The surface this binder covers is an open face of β-strands, bordered by a helix and several loops, where aromatic and aliphatic side chains mingle with acidic and basic ones. It belongs to a TonB C-terminal domain-containing protein from Acidihalobacter ferrooxydans, and the binder is a nanobody. All structures here are computed, and every verdict on binding comes from a predicted score for the interface, not from measurement.

Target: MPGVIQQERAHRVAMYMREVDGILGHSLRIQRVQDEAAKMKEAGHPVPLSTGWCDAVAVVRYDGKVVGVRDTQCASQELESEMRRAIMNASPLPPPPLIDHKEAYVYVRLYAPVATPGVDGN

Starting nanobody: EVQLVESGGGLVQPGGSLRLSCTASGMIYFNNLMGWYRQAPGNQRELAATISEYGIPYYADSVKGRFTISRDKNTVYLQMNSLKPEDTAVYYCHLREVPYTEGAKHYWGQGTQVTVSS

Here is the predicted structure of the unmutated complex.
Amino acid sequence: MPGVIQQERAHRVAMYMREVDGILGHSLRIQRVQDEAAKMKEAGHPVPLSTGWCDAVAVVRYDGKVVGVRDTQCASQELESEMRRAIMNASPLPPPPLIDHKEAYVYVRLYAPVATPGVDGN
Amino acid sequence: EVQLVESGGGLVQPGGSLRLSCTASGMIYFNNLMGWYRQAPGNQRELAATISEYGIPYYADSVKGRFTISRDKNTVYLQMNSLKPEDTAVYYCHLREVPYTEGAKHYWGQGTQVTVSS
């Protein structure tokens, strides 16, 4: 019985992380459209955005509020800034499961530009 | 607790190659990155390469195209080709994991010296 309970708890966390991954992917796509437009306005011509993998940790309060972004590691500093903004702008996220008046540390790994959900390279 | 043991450093001539390895032991959380940071005398420790448990690598610009990181379970390898004197540093194996309720935990090896000199 304890092993079944631990598997169910791990499954709930995994499903939450997959849901958050989709939400943050969408937020990053929006952020990159905005950033591309801002760079074009400032430069007076199109300026390509950085591409590549990005890892981060979203700090999510029990009620879903994003209270921080930690350990951002991306293909470039530009992409790190975009990722941080995309995560903060996605607040509030769905409330993290198994959190009682604490914070969850949600690992996020996304490729920019954002791929179709569920495709390798997430 | 997690322990990291690296090996494979040494002295090589410019243009030479070395292969570093690092094995992590202990209880390791499934959301982790392993990799290599390096520190030359007088400099801050900087990222060289990382790789996820799913095999997705990241490289610092200074090593792209010359270094290749790979991973087999809890052992990570760094193949360093076309070595330059500026690659001279102590190379530290690194593991980062992110337990859901505890946040990021960082683990470091003792370091292995890489010296590129004629």

Residues are numbered sequentially along each chain, without an antibody numbering scheme. Each mutant changes the nanobody and is compared with the parent, the best design so far. The starting parent has no reliably predicted binding position, so its contacts are unknown.

The first mutant, p.Ser52Pro/p.Ile56Arg, stiffens the backbone of CDR2 and adds a positive charge to that loop. It ranks lower. Its position is also uncertain, so no contact explains the result.

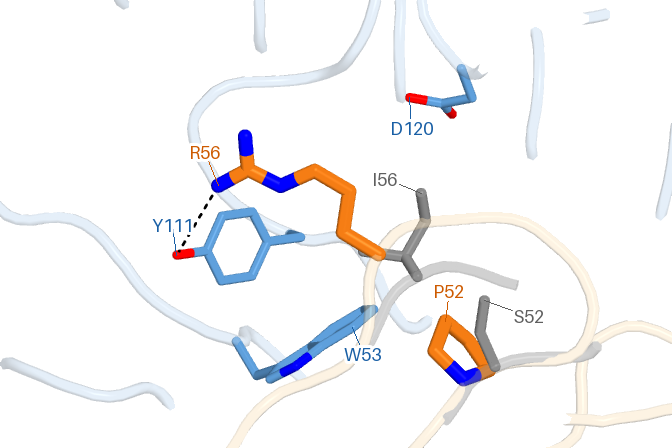
p.Ser52Pro/p.Ile56Arg near target Trp53, Tyr111 and Asp120, with old side chains in gray (superimposed), new ones in orange and target residues in blue. These views use one predicted model apiece and draw its polar contacts as dashes; some don't hold up in repeat predictions, and the text doesn't count them.

In p.Ser52Thr/p.Tyr58Phe/p.Tyr100Leu, CDR2 gains a methyl group and loses a hydroxyl, while CDR3 trades a ring for a branched chain. The mutant is inferior by the score and finds no settled placement.

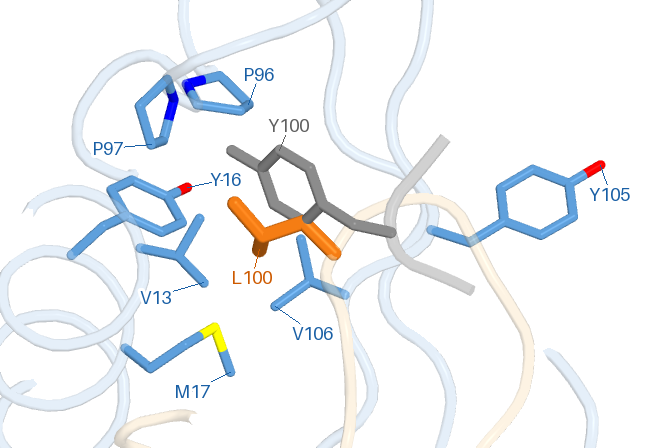
p.Tyr100Leu among target Val13, Tyr16, Met17 and Pro97.

Three side chains grow in p.Tyr58Trp/p.Val98Leu/p.Tyr100Trp, one in CDR2 and two in CDR3. The modelled interface deteriorates, and the added bulk yields no dependable contacts.

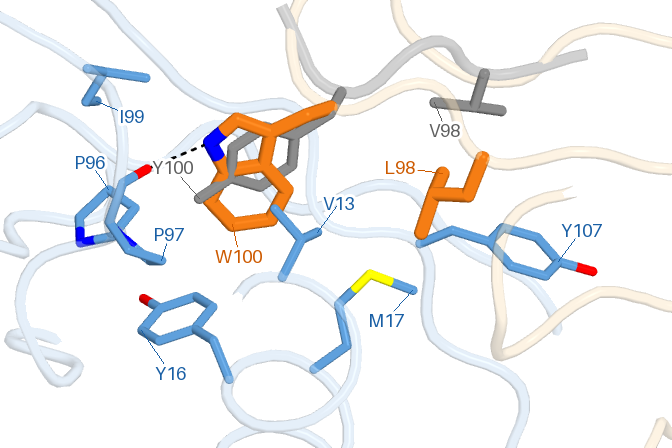
p.Val98Leu and p.Tyr100Trp with target Val13, Met17, Ile99 and Tyr107.

The mutant p.Asn31Ile/p.Tyr100Asp makes CDR1 more hydrophobic and CDR3 more acidic. It ranks below the parent, again without a trustworthy structure to suggest why.

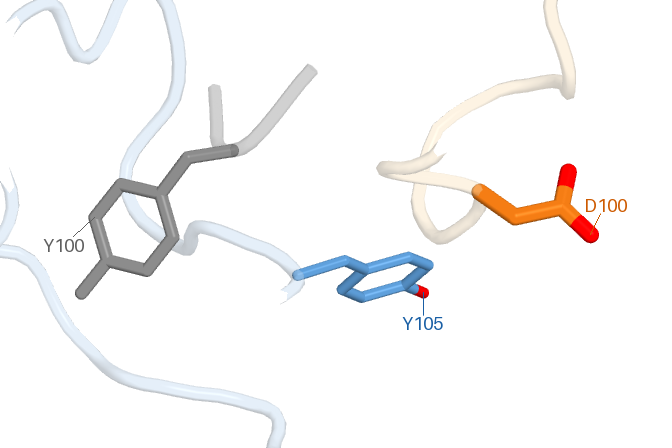
p.Tyr100Asp beside target Tyr105, with the old binder superimposed.

With p.Leu33Arg/p.Tyr54Arg/p.Pro99Ser, CDR1 and CDR2 each receive an arginine and CDR3 loses a proline. The modelled interface improves greatly, and this mutant becomes the parent. The nanobody now has a defined position, in which its Arg33 forms a salt bridge with target Asp55 and both packs and hydrogen-bonds with target Gln73. Its Arg54 lies against target Arg109 despite their like charges, and its Ser99 only grazes target Tyr105. The new charge pair is a plausible anchor, although the three changes cannot be judged separately.

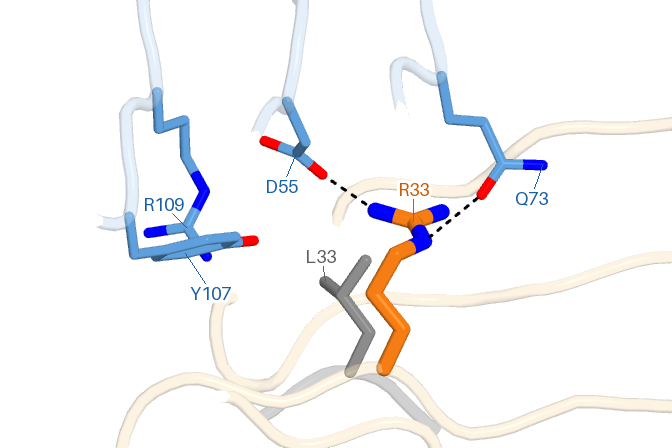
p.Leu33Arg with target Asp55, Gln73, Tyr107 and Arg109.

Next, p.Ser52Asp/p.Pro57Ile alters two CDR2 residues: the serine brushes target Asp55 and Arg109, and the proline makes no consistent contact. This mutant is superior by the score, and both changes are kept. Nanobody Asp52 forms a salt bridge with target Arg109, which may outweigh its closeness to the negative target Asp55, while Ile57 still has no steady partner. Elsewhere, nanobody Tyr58 gains a hydrogen bond to the backbone of target Cys54. Nanobody Arg96 gains one to target Tyr107 but loses its salt bridge with target Asp71.

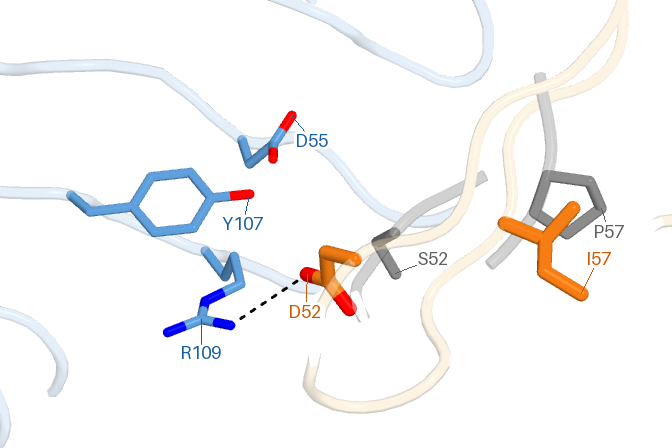
p.Ser52Asp/p.Pro57Ile with target Asp55, Tyr107 and Arg109.

Each change in p.Asp52Glu/p.Val98Ile adds one carbon, to the aspartate paired with target Arg109 and to the CDR3 valine resting on target Val57 and Tyr105. The mutant ranks far lower. Its Glu52 hydrogen-bonds to target Tyr107 and remains near target Asp55, but the salt bridge is gone, as is the one from neighboring nanobody Glu53 to target Arg109. Its Ile98 touches only target Val57. Side-chain length therefore seems to matter at one or both sites, even when the chemistry is conserved.

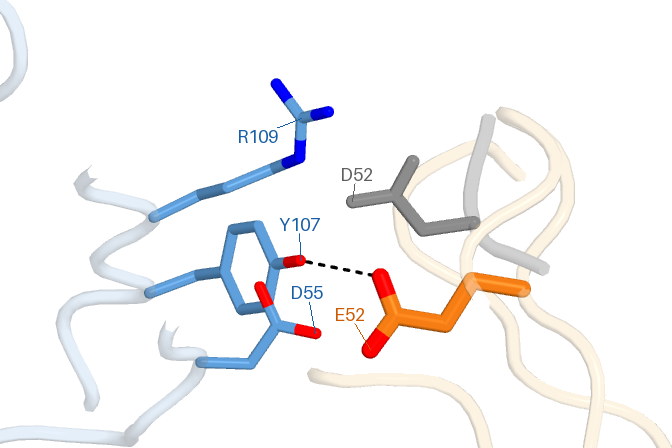
p.Asp52Glu with target Asp55, Tyr107 and Arg109.

The single change p.Ile56Tyr replaces a CDR2 residue that packs against target Trp53 and Arg109. The modelled interface deteriorates. The tyrosine keeps both partners, but nanobody Tyr58 loses its hydrogen bonds to target Asp55 and to the backbone of target Cys54 and Gln73. The larger ring probably nudges its neighbor out of place.

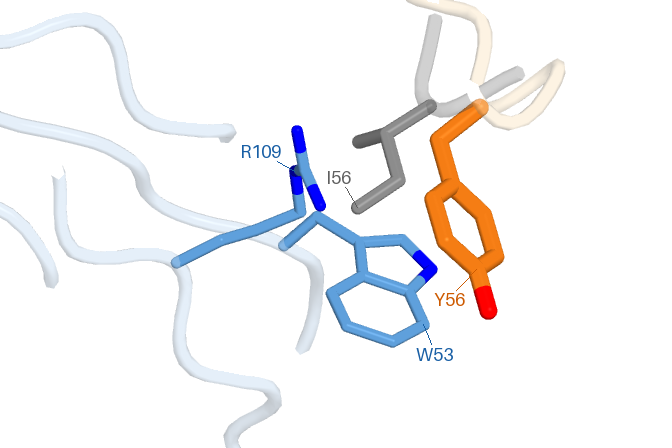
p.Ile56Tyr beside target Trp53 and Arg109.

In p.Arg33Phe/p.Val98Ile/p.Gly103Lys, the residues replaced are the arginine paired with target Asp55, the valine on target Val57 and Tyr105, and a CDR3 glycine that skims target Tyr105. By the score, the result is far inferior, and the nanobody can no longer be placed reliably. Phenylalanine cannot form the salt bridge, a likely cost, though the other two changes may contribute.

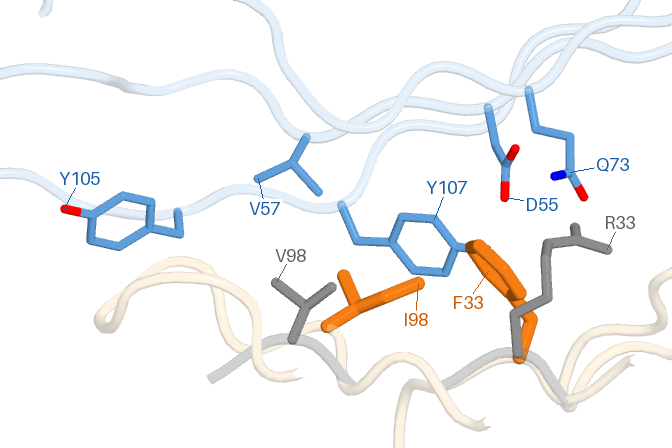
p.Arg33Phe and p.Val98Ile, superimposed on the parent's position, with target Asp55, Val57, Gln73 and Tyr105.

The mutant p.Arg33Tyr/p.Tyr100Val removes the same arginine along with a well-connected CDR3 tyrosine. That tyrosine packs against target Val13, Met17, Ile99 and Ala104, hydrogen-bonds to the backbone of target Pro97, and pairs its own backbone with that of target Tyr105. The mutant falls far down the ranking and its placement becomes uncertain. Presumably the lost charge matters, or valine is too small to fill the hydrophobic site, or both.

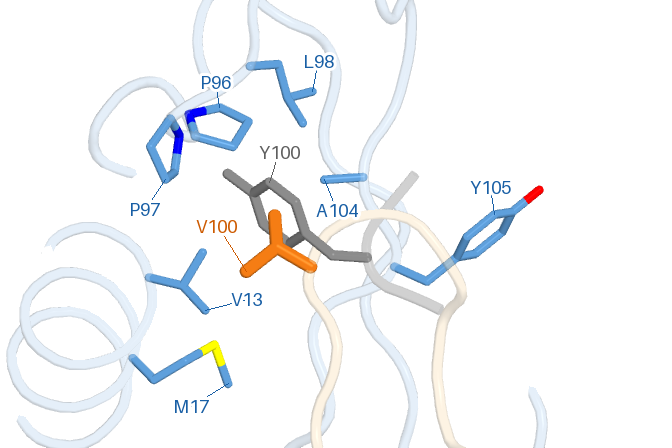
p.Tyr100Val among target Val13, Met17, Pro97 and Ala104.

With p.Asp52Ser/p.Tyr100Pro, the aspartate facing target Arg109 reverts to serine and the same tyrosine gives way to proline. The modelled interface deteriorates sharply, leaving no credible arrangement. An earlier parent was placed well enough with Ser52, so suspicion falls mainly on the proline, which has neither an aromatic ring nor a backbone NH to donate.

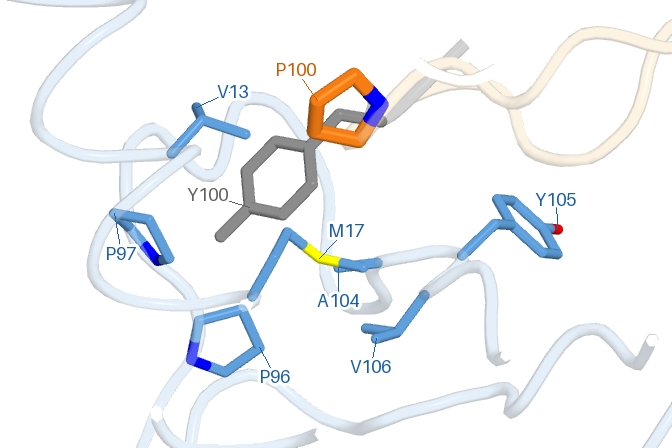
p.Tyr100Pro among target Val13, Met17, Pro97 and Tyr105.

The mutant p.Arg96Ser/p.Tyr100Pro couples that proline with removal of a CDR3 arginine, which forms a salt bridge with target Asp55 and hydrogen-bonds to target Tyr107 and the backbone of target Asp71. It ranks much lower, with no reliable position. Serine probably cannot span these partners, but the proline alone might account for the loss.

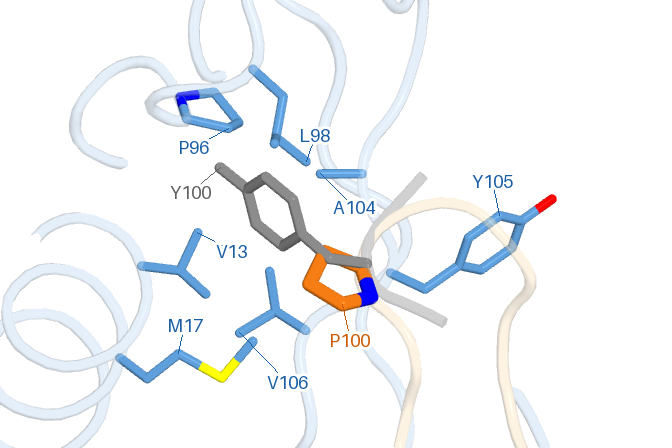
p.Tyr100Pro with target Val13, Met17, Ala104 and Tyr105.

In CDR2, p.Arg54Ser/p.Ile56Leu replaces the arginine lying against target Arg109 and the isoleucine touching target Trp53 and Arg109. This mutant is inferior by the score. Its Ser54 hydrogen-bonds to target Arg109 and its Leu56 keeps the old packing, yet nanobody Tyr58 and Arg96 both lose hydrogen bonds. Relief of a like-charge contact appears to be offset by disturbance elsewhere.

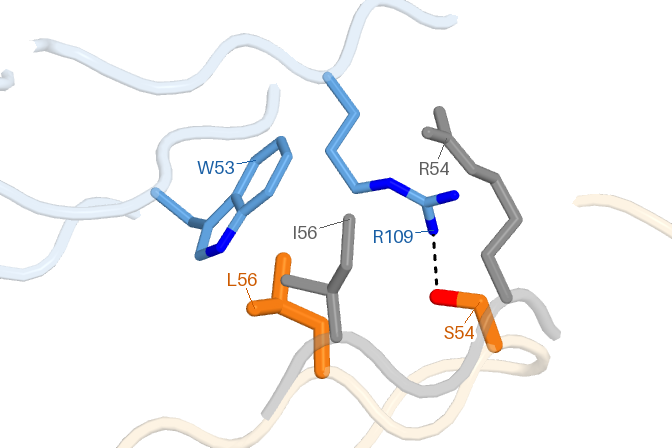
p.Arg54Ser/p.Ile56Leu beside target Trp53 and Arg109.

The change p.Asn31Met concerns a CDR1 asparagine that rests on target Tyr107. The modelled interface improves, making this the new parent. The methionine keeps that contact and also reaches target Met17 and Arg109, so a long, flexible, nonpolar chain seems to suit the space between helix and strand. Nanobody Phe30 now packs against target Arg18, and nanobody Arg33 against target Trp53 and Asp55. Nanobody Asp52 no longer crowds target Asp55, while nanobody Arg54 and Ile56 stop packing against target Arg109 and Trp53, respectively.

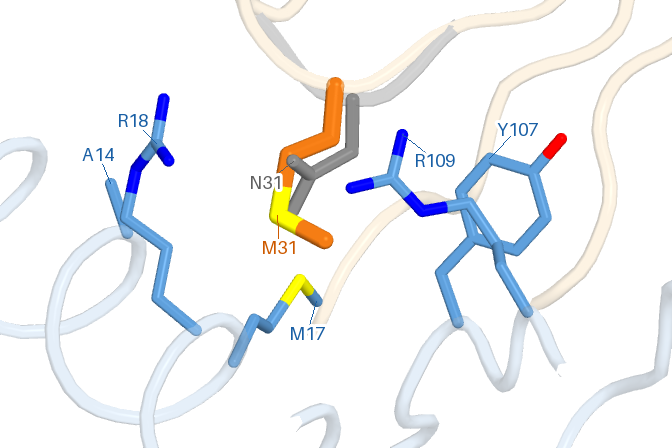
p.Asn31Met with target Met17, Arg18, Tyr107 and Arg109, the old binder superimposed.

The mutant p.Arg54Phe/p.Val98Lys replaces an arginine that now forms a salt bridge with target Asp21, and the valine nestled against target Val57, Tyr105 and Tyr107. It ranks far below the parent and has no dependable placement. Losing the charge pair or putting a charge into a hydrophobic patch could each be responsible.

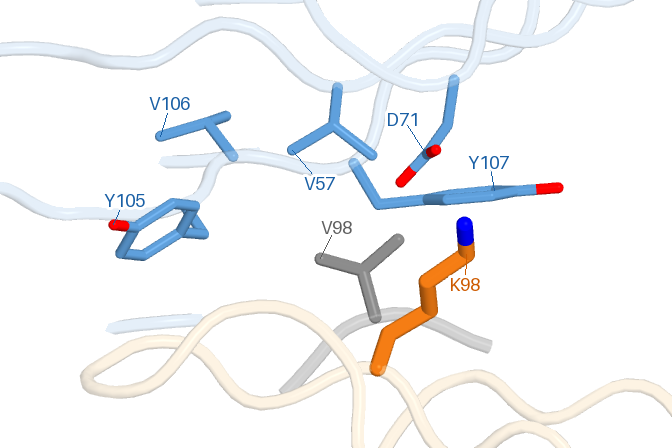
p.Val98Lys among target Val57, Asp71, Tyr105 and Tyr107.

The change p.Ile56Tyr recurs in this parent, where the isoleucine packs against target Tyr111. The ranking is essentially unchanged, and the parent is retained. The tyrosine makes only glancing contact with target Asn122. The position's surroundings have shifted since the earlier attempt, which may be why the ring is now tolerated.

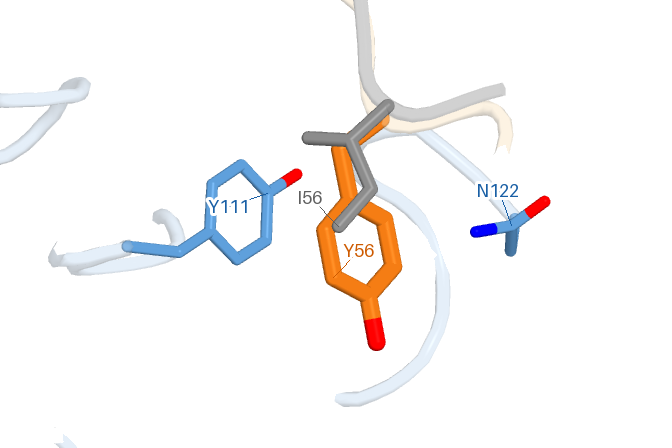
p.Ile56Tyr near target Tyr111 and Asn122.

The best design overall carries p.Asn31Met/p.Leu33Arg/p.Ser52Asp/p.Tyr54Arg/p.Pro57Ile/p.Pro99Ser. It ranks far above the start, and its interface is predicted with confidence.

Best design: EVQLVESGGGLVQPGGSLRLSCTASGMIYFMNRMGWYRQAPGNQRELAATIDERGIIYYADSVKGRFTISRDKNTVYLQMNSLKPEDTAVYYCHLREVSYTEGAKHYWGQGTQVTVSS

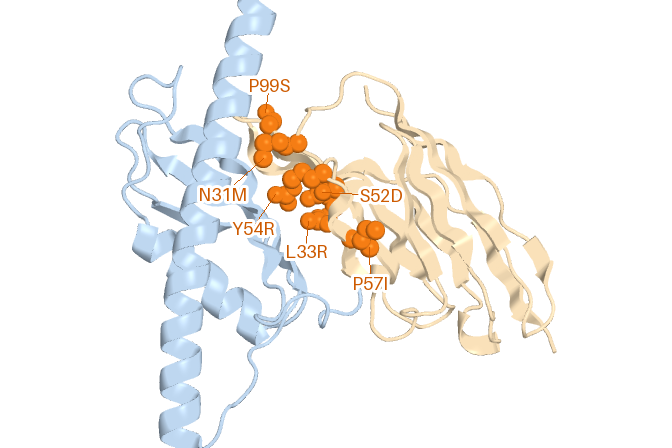
The whole complex, with the target in pale blue, the nanobody in pale orange and the changed side chains as orange spheres.

The predictions favor a binder that answers this target's charges individually. Arginines at nanobody positions 33, 96 and 54 pair with target Asp55, Asp71 and Asp21, respectively, while nanobody Asp52 and Glu53 meet target Arg109. Around these, the models favor nonpolar side chains of fitting size. Nanobody Met31, the only gain traced to a single change, lies against target Met17, Tyr107 and Arg109. Nanobody Val98 sits on target Val57, Tyr105 and Tyr107, and nanobody Tyr58 on target Gly52, Trp53 and Ala75. Nanobody Tyr100 fills the site lined by target Val13, Met17, Pro96, Pro97 and Ile99, with hydrogen bonds to the target's backbone.

The predictions disfavor aromatics in place of nanobody Arg33 or Arg54, lengthening Asp52, enlarging or charging Val98, and valine or proline in place of Tyr100, though each was tested only alongside other changes. Tyrosine at nanobody position 56 offers no predicted gain.